# Designing a minibinder for a ribonuclease P protein

How does a small protein cover a surface that is both charged and greasy? This site on the ribonuclease P protein component of an Acidobacteriaceae bacterium posed that problem, with arginines lying beside aromatic rings and prolines. Nonpolar groups generally benefit from being buried, while charged ones need water or a polar partner.

Target sequence: MVPLPPPHAKSRRVLRPPEFRQIYQTGIRMTSRYFTAFCLRESGSDPSRFGYTVPKAVGKAVERNRIRRRMKEAVRSRASSIPNDWAVVFNPRRSALDAPFEELCREVGRIFARCNAS

Starting binder, 75 residues: QLRGEIRIRVDFRARSRRAADERFIAFMANVLFALDRLGADNPDYRLVFRLTARRSGDDPSLYDVRLEATIRPPQ

The two are predicted to dock like this:
């Protein structure tokens, strides 16, 4: 039985700015019509972690928040398909705002399948 | 449709390395947004991003920060 991570002692669930930087600099860049993803294999046996960057140029704050929520939901729906020890940062495009949710999930699944095959 | 190599450089001072990292994330995201608008955000383009930061000689409480992006079209 694998123990659950401590609730607050390590803060490994949230990506911090130096971790975003490392993922952007050394991660594998993968593109989709709805987003760009940077994927980095981490050492250990921790559950994979996800980050999201939606720059102001993409849209108004309400639109950016909606894109962020849609991305998080799509990732959540496919999180079981990526192995442990990955950190993935998503840069959604404005097209993610209007994407059919099923297509957004399918594209996330494609990214995670590529991580699994590596 | 890029014809040749593009280099972007931003120099600034930051109060902490965390602040420099936050600016780097925004810089990266803005470069990717611009490439998407140009139809050049695809895996065939080579992107290299760098951040260098060191304590300022004039004010050691600050960091001199350089952000760089190099974008090369496919050959």
């Amino acid at each position: 039985m694998v123990p659950l991570p401590p609730p607050h002692a390590k803060s490994r669930r949230v990506l911090r700015p130096p971790e975003f930087r490392q993922i952007y600099q050394t991660g594998i860049r993968m593109t989709s019509r709805y987003f760009t993803a940077f994927c980095l294999r981490e050492s250990g046996s921790d559950p994979s972690r996800f980050g999201y960057t939606v720059p102001k140029a993409v849209g108004k704050a309400v639109e950016r928040n909606r894109i962020r929520r849609r991305m998080k939901e799509a990732v959540r729906s496919r999180a079981s398909s990526i192995p442990n020890d990955w950190a993935v940062v998503f840069n959604p495009r404005r097209s993610a705002l209007d994407a059919p949710f099923e297509e957004l999930c399918r594209e996330v699944g494609r990214i995670f399948a590529r991580c699994n095959a590596s | 449709q890029l014809r040749g190599e593009i280099r972007i450089r931003v120099d600034f001072r930051a109060r902490s390395r965390r602040a420099a990292d936050e600016r780097f994330i925004a810089f990266m995201a803005n470069v990717l947004f611009a490439l998407d608008r140009l139809g050049a955000d695809n895996p065939d383009y080579r992107l290299v991003f760098r951040l260098t930061a060191r304590r300022s000689g004039d004010d050691p409480s600050l960091y001199d920060v350089r952000l760089e992006a190099t974008i090369r079209p496919p050959q």

Nothing was measured in a lab: the structures were predicted, and each effect was judged by a computed score. Each round changed the baseline, meaning the best design up to that point. Residues belong to the binder unless marked as the target's.

Round 1. N42L was predicted to weaken binding. This loop position hydrogen-bonded to target R29 through the backbone, and still did as leucine. Its neighbor D41, however, lost its salt bridges to target R29 and R93 and its hydrogen bond to target T36. Asparagine may have supported a loop shape that suited leucine less well.

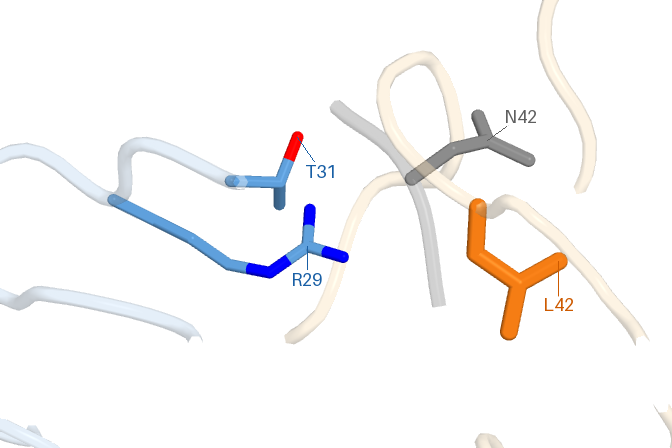
N42L beside target R29 and T31, with the old side chain in gray, the new one in orange and target residues in blue. These views use one predicted model apiece and draw its polar contacts as dashes; the text goes by what most predictions agree on, which may be fewer bonds.

Round 2. E22K was predicted to be tolerated, leaving the baseline as it was. Glutamate and lysine both rested against target P17 from the binder's first helix. Since reversing the charge made little difference, that contact probably relied on the carbon stretch the side chains share.

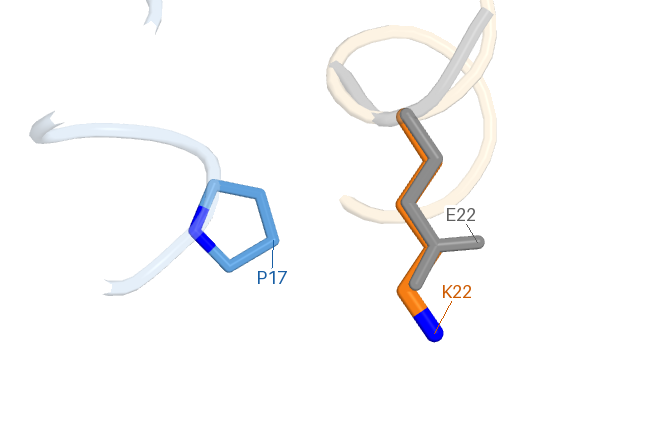
E22K next to target P17.

Round 3. F33W came out level by the score and was not kept. Tryptophan lay against target A57 and V58 as phenylalanine had, and the adjacent helix residue L32 picked up a contact with target Y24. The smaller ring was apparently enough for this nonpolar patch.

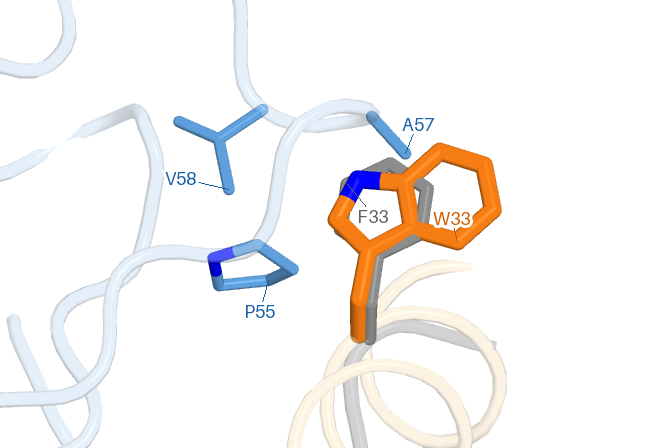
F33W with target P55, A57 and V58.

Round 4. A29Q was a predicted loss. Alanine in the helix sat against target P55, and glutamine reached target T53 as well. Touching more of the target did not help, perhaps because a long polar side chain was hard to accommodate where the helix came so close.

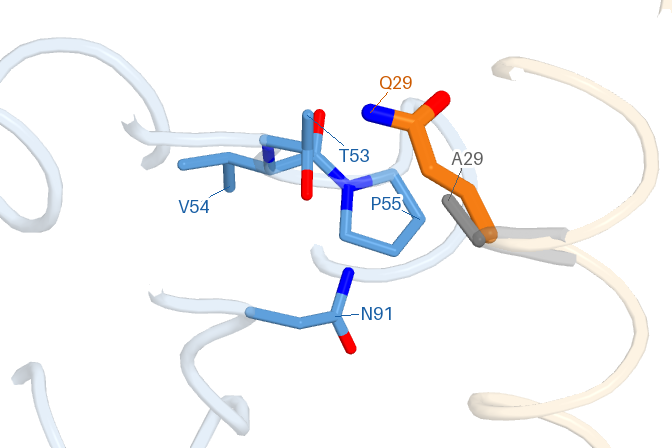
A29Q among target T53, V54, P55 and N91.

Round 5. D41E left predicted binding about the same, and aspartate stayed. Aspartate had paired with target R29 and R93 and hydrogen-bonded to target T36, whereas glutamate made no consistent contact. The backbone hydrogen bond from N42 to target R29 also disappeared. The contacts did not explain why such losses cost so little.

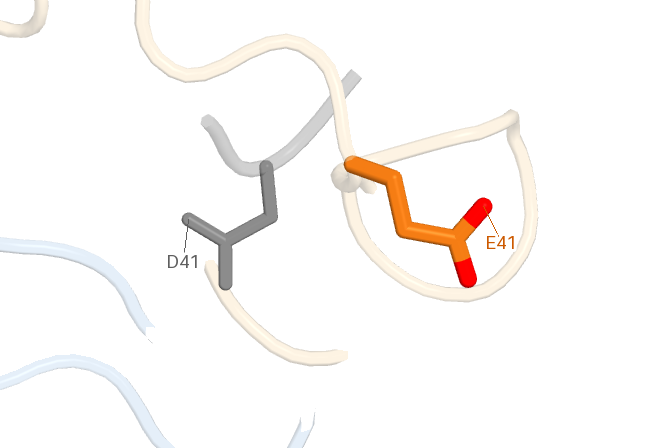
D41E, with the old binder laid onto the new pose and no target residue near enough to draw.

Round 6. P43A was inferior by the score. The loop proline had leaned on target T31, while alanine only grazed target R29 and T31. D41 also let go of target R29 and T36, and L47 in the second strand came away from target R29. Proline restricts backbone motion, so it may have been organizing its neighbors.

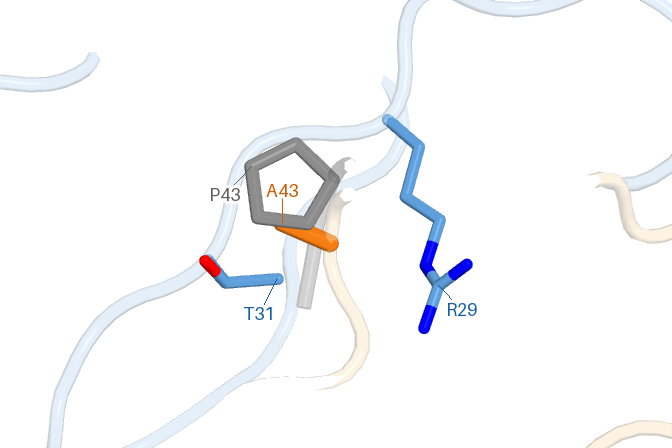
P43A near target R29 and T31.

Round 7. P43S was predicted to diminish binding. Serine preserved the contact with target T31, yet D41 lost its polar links to target R29, T36 and R93. Taken with the alanine result, this suggested that proline mattered more for shaping the loop than for touching the target.

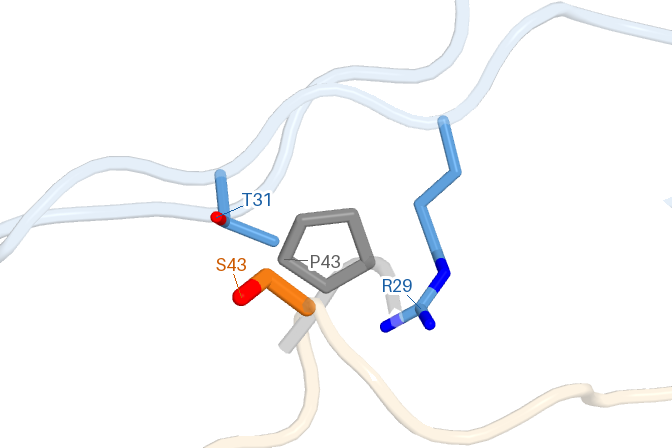
P43S near target R29 and T31.

Round 8. R18E was predicted to boost binding and entered the baseline. Arginine at this helix position had no lasting contact with the target. Glutamate formed a salt bridge with target R16 and settled against target P17. The likely reason was electrostatic, as a positive charge near a target arginine had become a negative one.

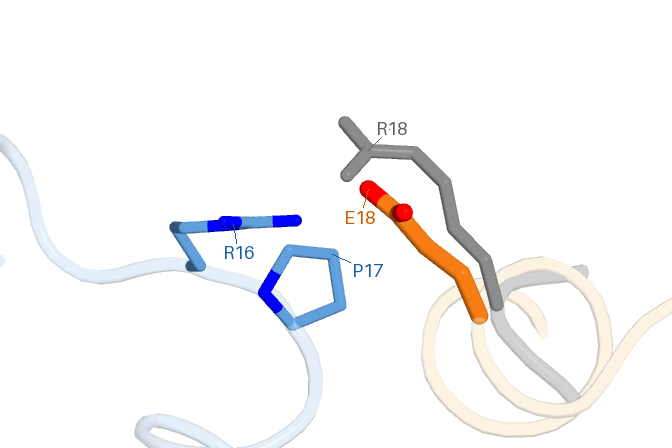
R18E with target R16 and P17.

Round 9. Y45T was a predicted gain, making the baseline R18E+Y45T. Threonine kept the loop's backbone hydrogen bond to target R29, while P43 stopped resting on target T31. These contacts offered no clear explanation. One possibility is that the small, beta-branched side chain suited the local backbone better.

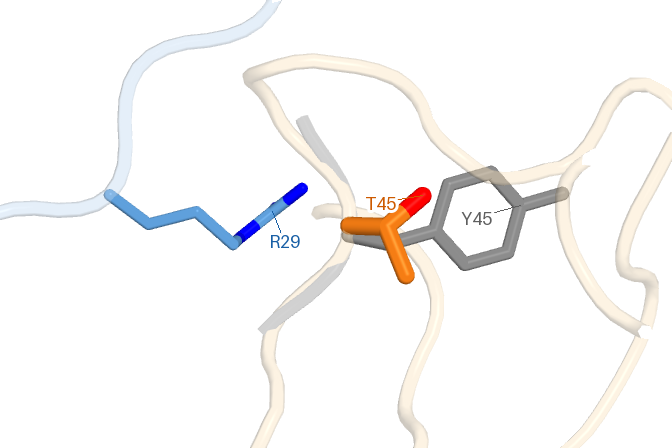
Y45T beside target R29.

Round 10. D41E, now made in R18E+Y45T, was predicted to be neutral and was not adopted. This time glutamate retained the salt bridge to target R29 and the hydrogen bond to target T36. It met target R93 through packing and a backbone hydrogen bond, without aspartate's salt bridge, and F49 lost its backbone hydrogen bond to target Q25. Either acid seemed acceptable, although glutamate's modelled contacts varied greatly between backgrounds.

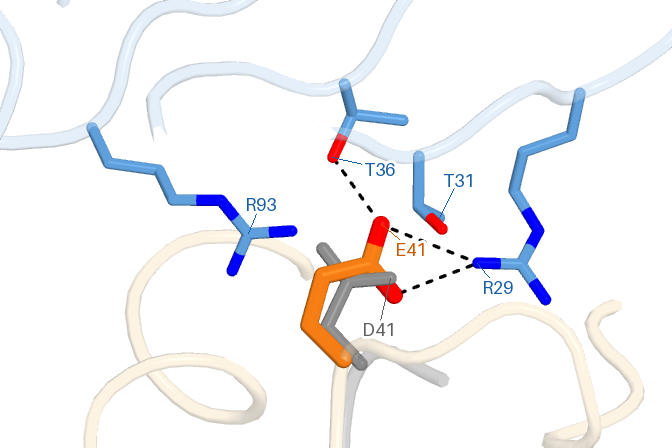
D41E among target R29, T31, T36 and R93.

Round 11. L32E was predicted to be damaging. Leucine had nestled against target F38 and N91. Glutamate still touched them and added a salt bridge to target R29 and a hydrogen bond to target T36. Along the helix, however, F24 and I25 lost contact with target Y24, and M28 with target F38. The new polar bonds probably could not repay the lost packing and the cost of placing a charge against an aromatic ring.

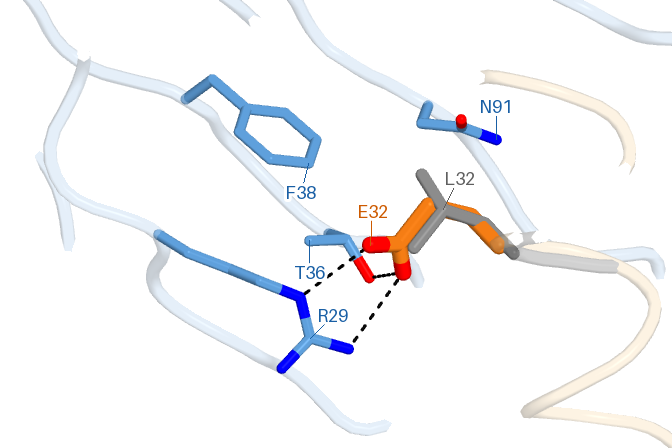
L32E with target R29, T36, F38 and N91.

Round 12. D41P brought a large predicted loss. Proline merely brushed target T31 and R93, giving up aspartate's salt bridges and hydrogen bond. The helix suffered too, as F24 and I25 parted from target Y24 and M28 from target F38. Glutamate had shed the same polar contacts harmlessly in round 5, so proline's constrained backbone, perhaps together with the missing negative charge, was a likelier cause than any particular broken bond.

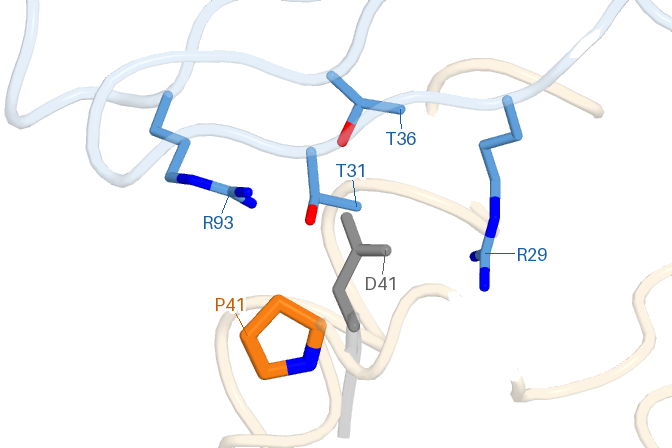
D41P among target R29, T31, T36 and R93.

Round 13. A29G was superior by the score and was carried forward with R18E+Y45T. Where alanine had pressed against target P55, glycine only skimmed target T53, P55 and N91, and I25 lost its contact with target Y24. Reduced contact did not itself explain a gain. Still, glycine beat alanine and alanine had beaten glutamine, which suggested that the helix fitted best with little bulk here, despite glycine's usual cost to helix stability.

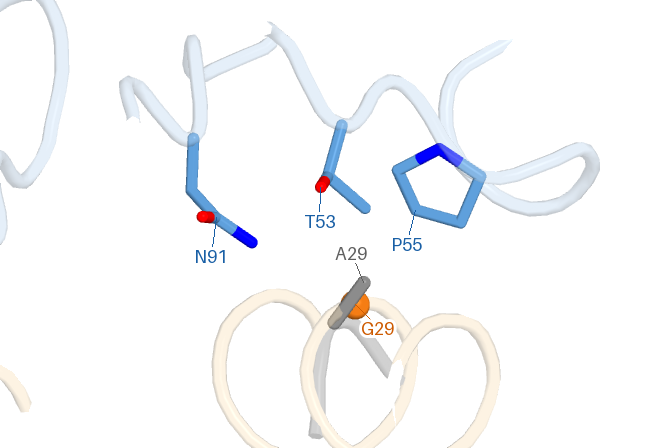
A29G facing target T53, P55 and N91.

Round 14. F33Y made no appreciable difference to predicted binding, so phenylalanine remained. Tyrosine covered the same target residues, A57 and V58, and added a hydrogen bond to the backbone of target A57. That bond may simply have replaced one with water. With tryptophan also tolerated, the aromatic residues appeared interchangeable here.

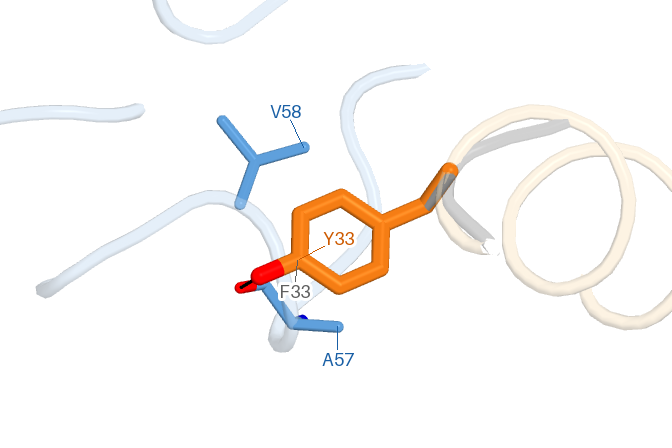
F33Y against target A57 and V58.

Round 15. N42L, now made in R18E+A29G+Y45T, was again predicted to weaken binding. The backbone hydrogen bond to target R29 survived, and I25 even regained target Y24. D41 kept its partners this time, so their loss in round 1 could not be the whole story. The contacts left the result unexplained, though a loop preference for asparagine would fit both rounds.

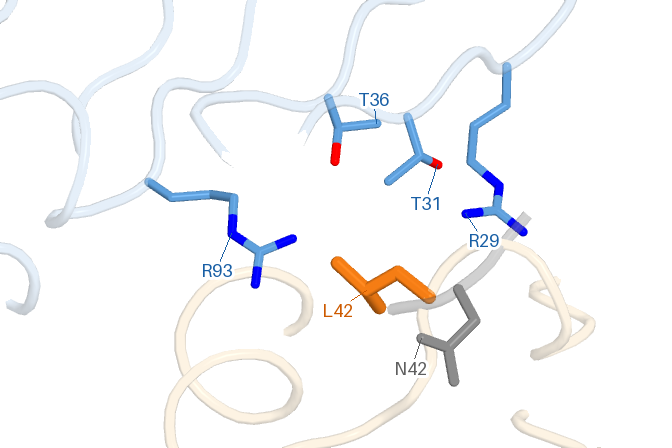
N42L with target R29, T31, T36 and R93.

Round 16. L51E was predicted to be tolerated but did not displace the baseline. Like leucine, glutamate at this strand position lay against target R21. Backbone hydrogen bonds appeared between E51 and target Q25 and between D41 and target R93. E51 formed no salt bridge with the nearby arginine, which may be why its charge brought no advantage.

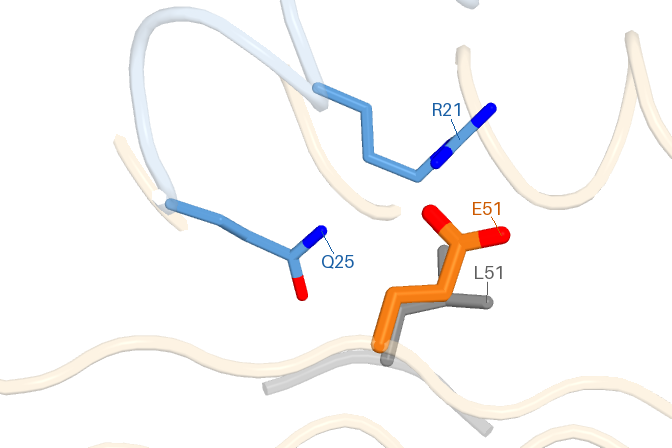
L51E alongside target R21 and Q25.

Round 17. T45L was on a par with the baseline by the score, and threonine was retained. The backbone hydrogen bond to target R29 persisted, while D41 lost its packing against target R93. Leucine is neither polar nor beta-branched, so the gain in round 9 may have come from removing tyrosine's ring more than from anything special about threonine.

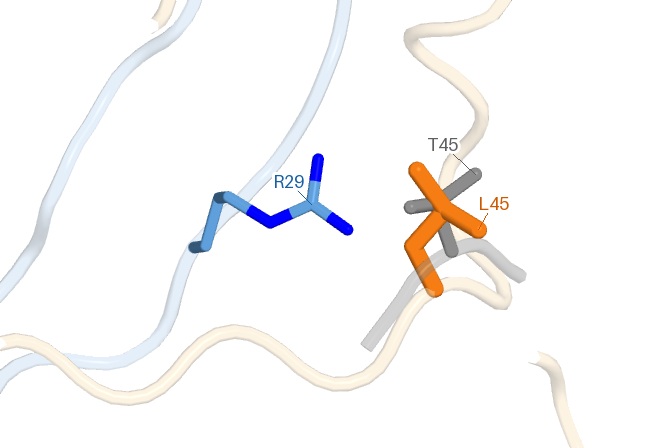
T45L beside target R29.

The best design overall was R18E+A29G+Y45T, which was far superior to the start by the score.

Final sequence: QLRGEIRIRVDFRARSREAADERFIAFMGNVLFALDRLGADNPDTRLVFRLTARRSGDDPSLYDVRLEATIRPPQ

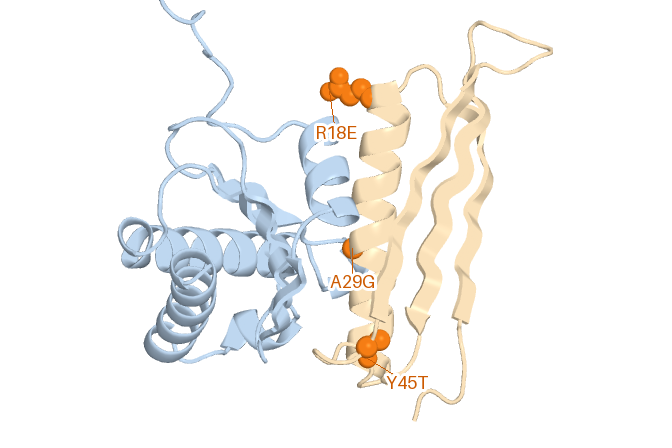
The whole final complex, with the target in pale blue, the binder in pale orange and the changes R18E+A29G+Y45T marked by orange spheres.

What did this target want from a binder? At the center, the predictions favored a nonpolar helix face. In the final model, F24 and M28 met target Y24, I25 lay on target P17, F20 and T53, and M28 and L32 covered target F38. Of these binder positions only 32 was varied, and leucine was preferred to glutamate. Phenylalanine, tyrosine or tryptophan served at position 33 over target A57 and V58. Position 29, opposite target P55, did best as glycine.

Around that core, the predictions favored acids near the target's arginines. D21 paired with target R21 and D36 with target R93, though neither was varied. D41 engaged target R29 and R93, and glutamate was an acceptable substitute. Glutamate also beat arginine at position 18, although the final model kept only its contact with target P17, so relief of repulsion may have mattered more than the salt bridge. Charge made little difference at positions 22 and 51.

In the loop, N42 and T45 held target R29 through backbone hydrogen bonds, while the following strand laid L47 on target R29 and L51 on target R21. The predictions favored asparagine at 42, proline at 43, and threonine or leucine at 45. They argued against leucine at 42, alanine or serine at 43, glutamine at 29, an acid at 32 and, most strongly, proline at 41.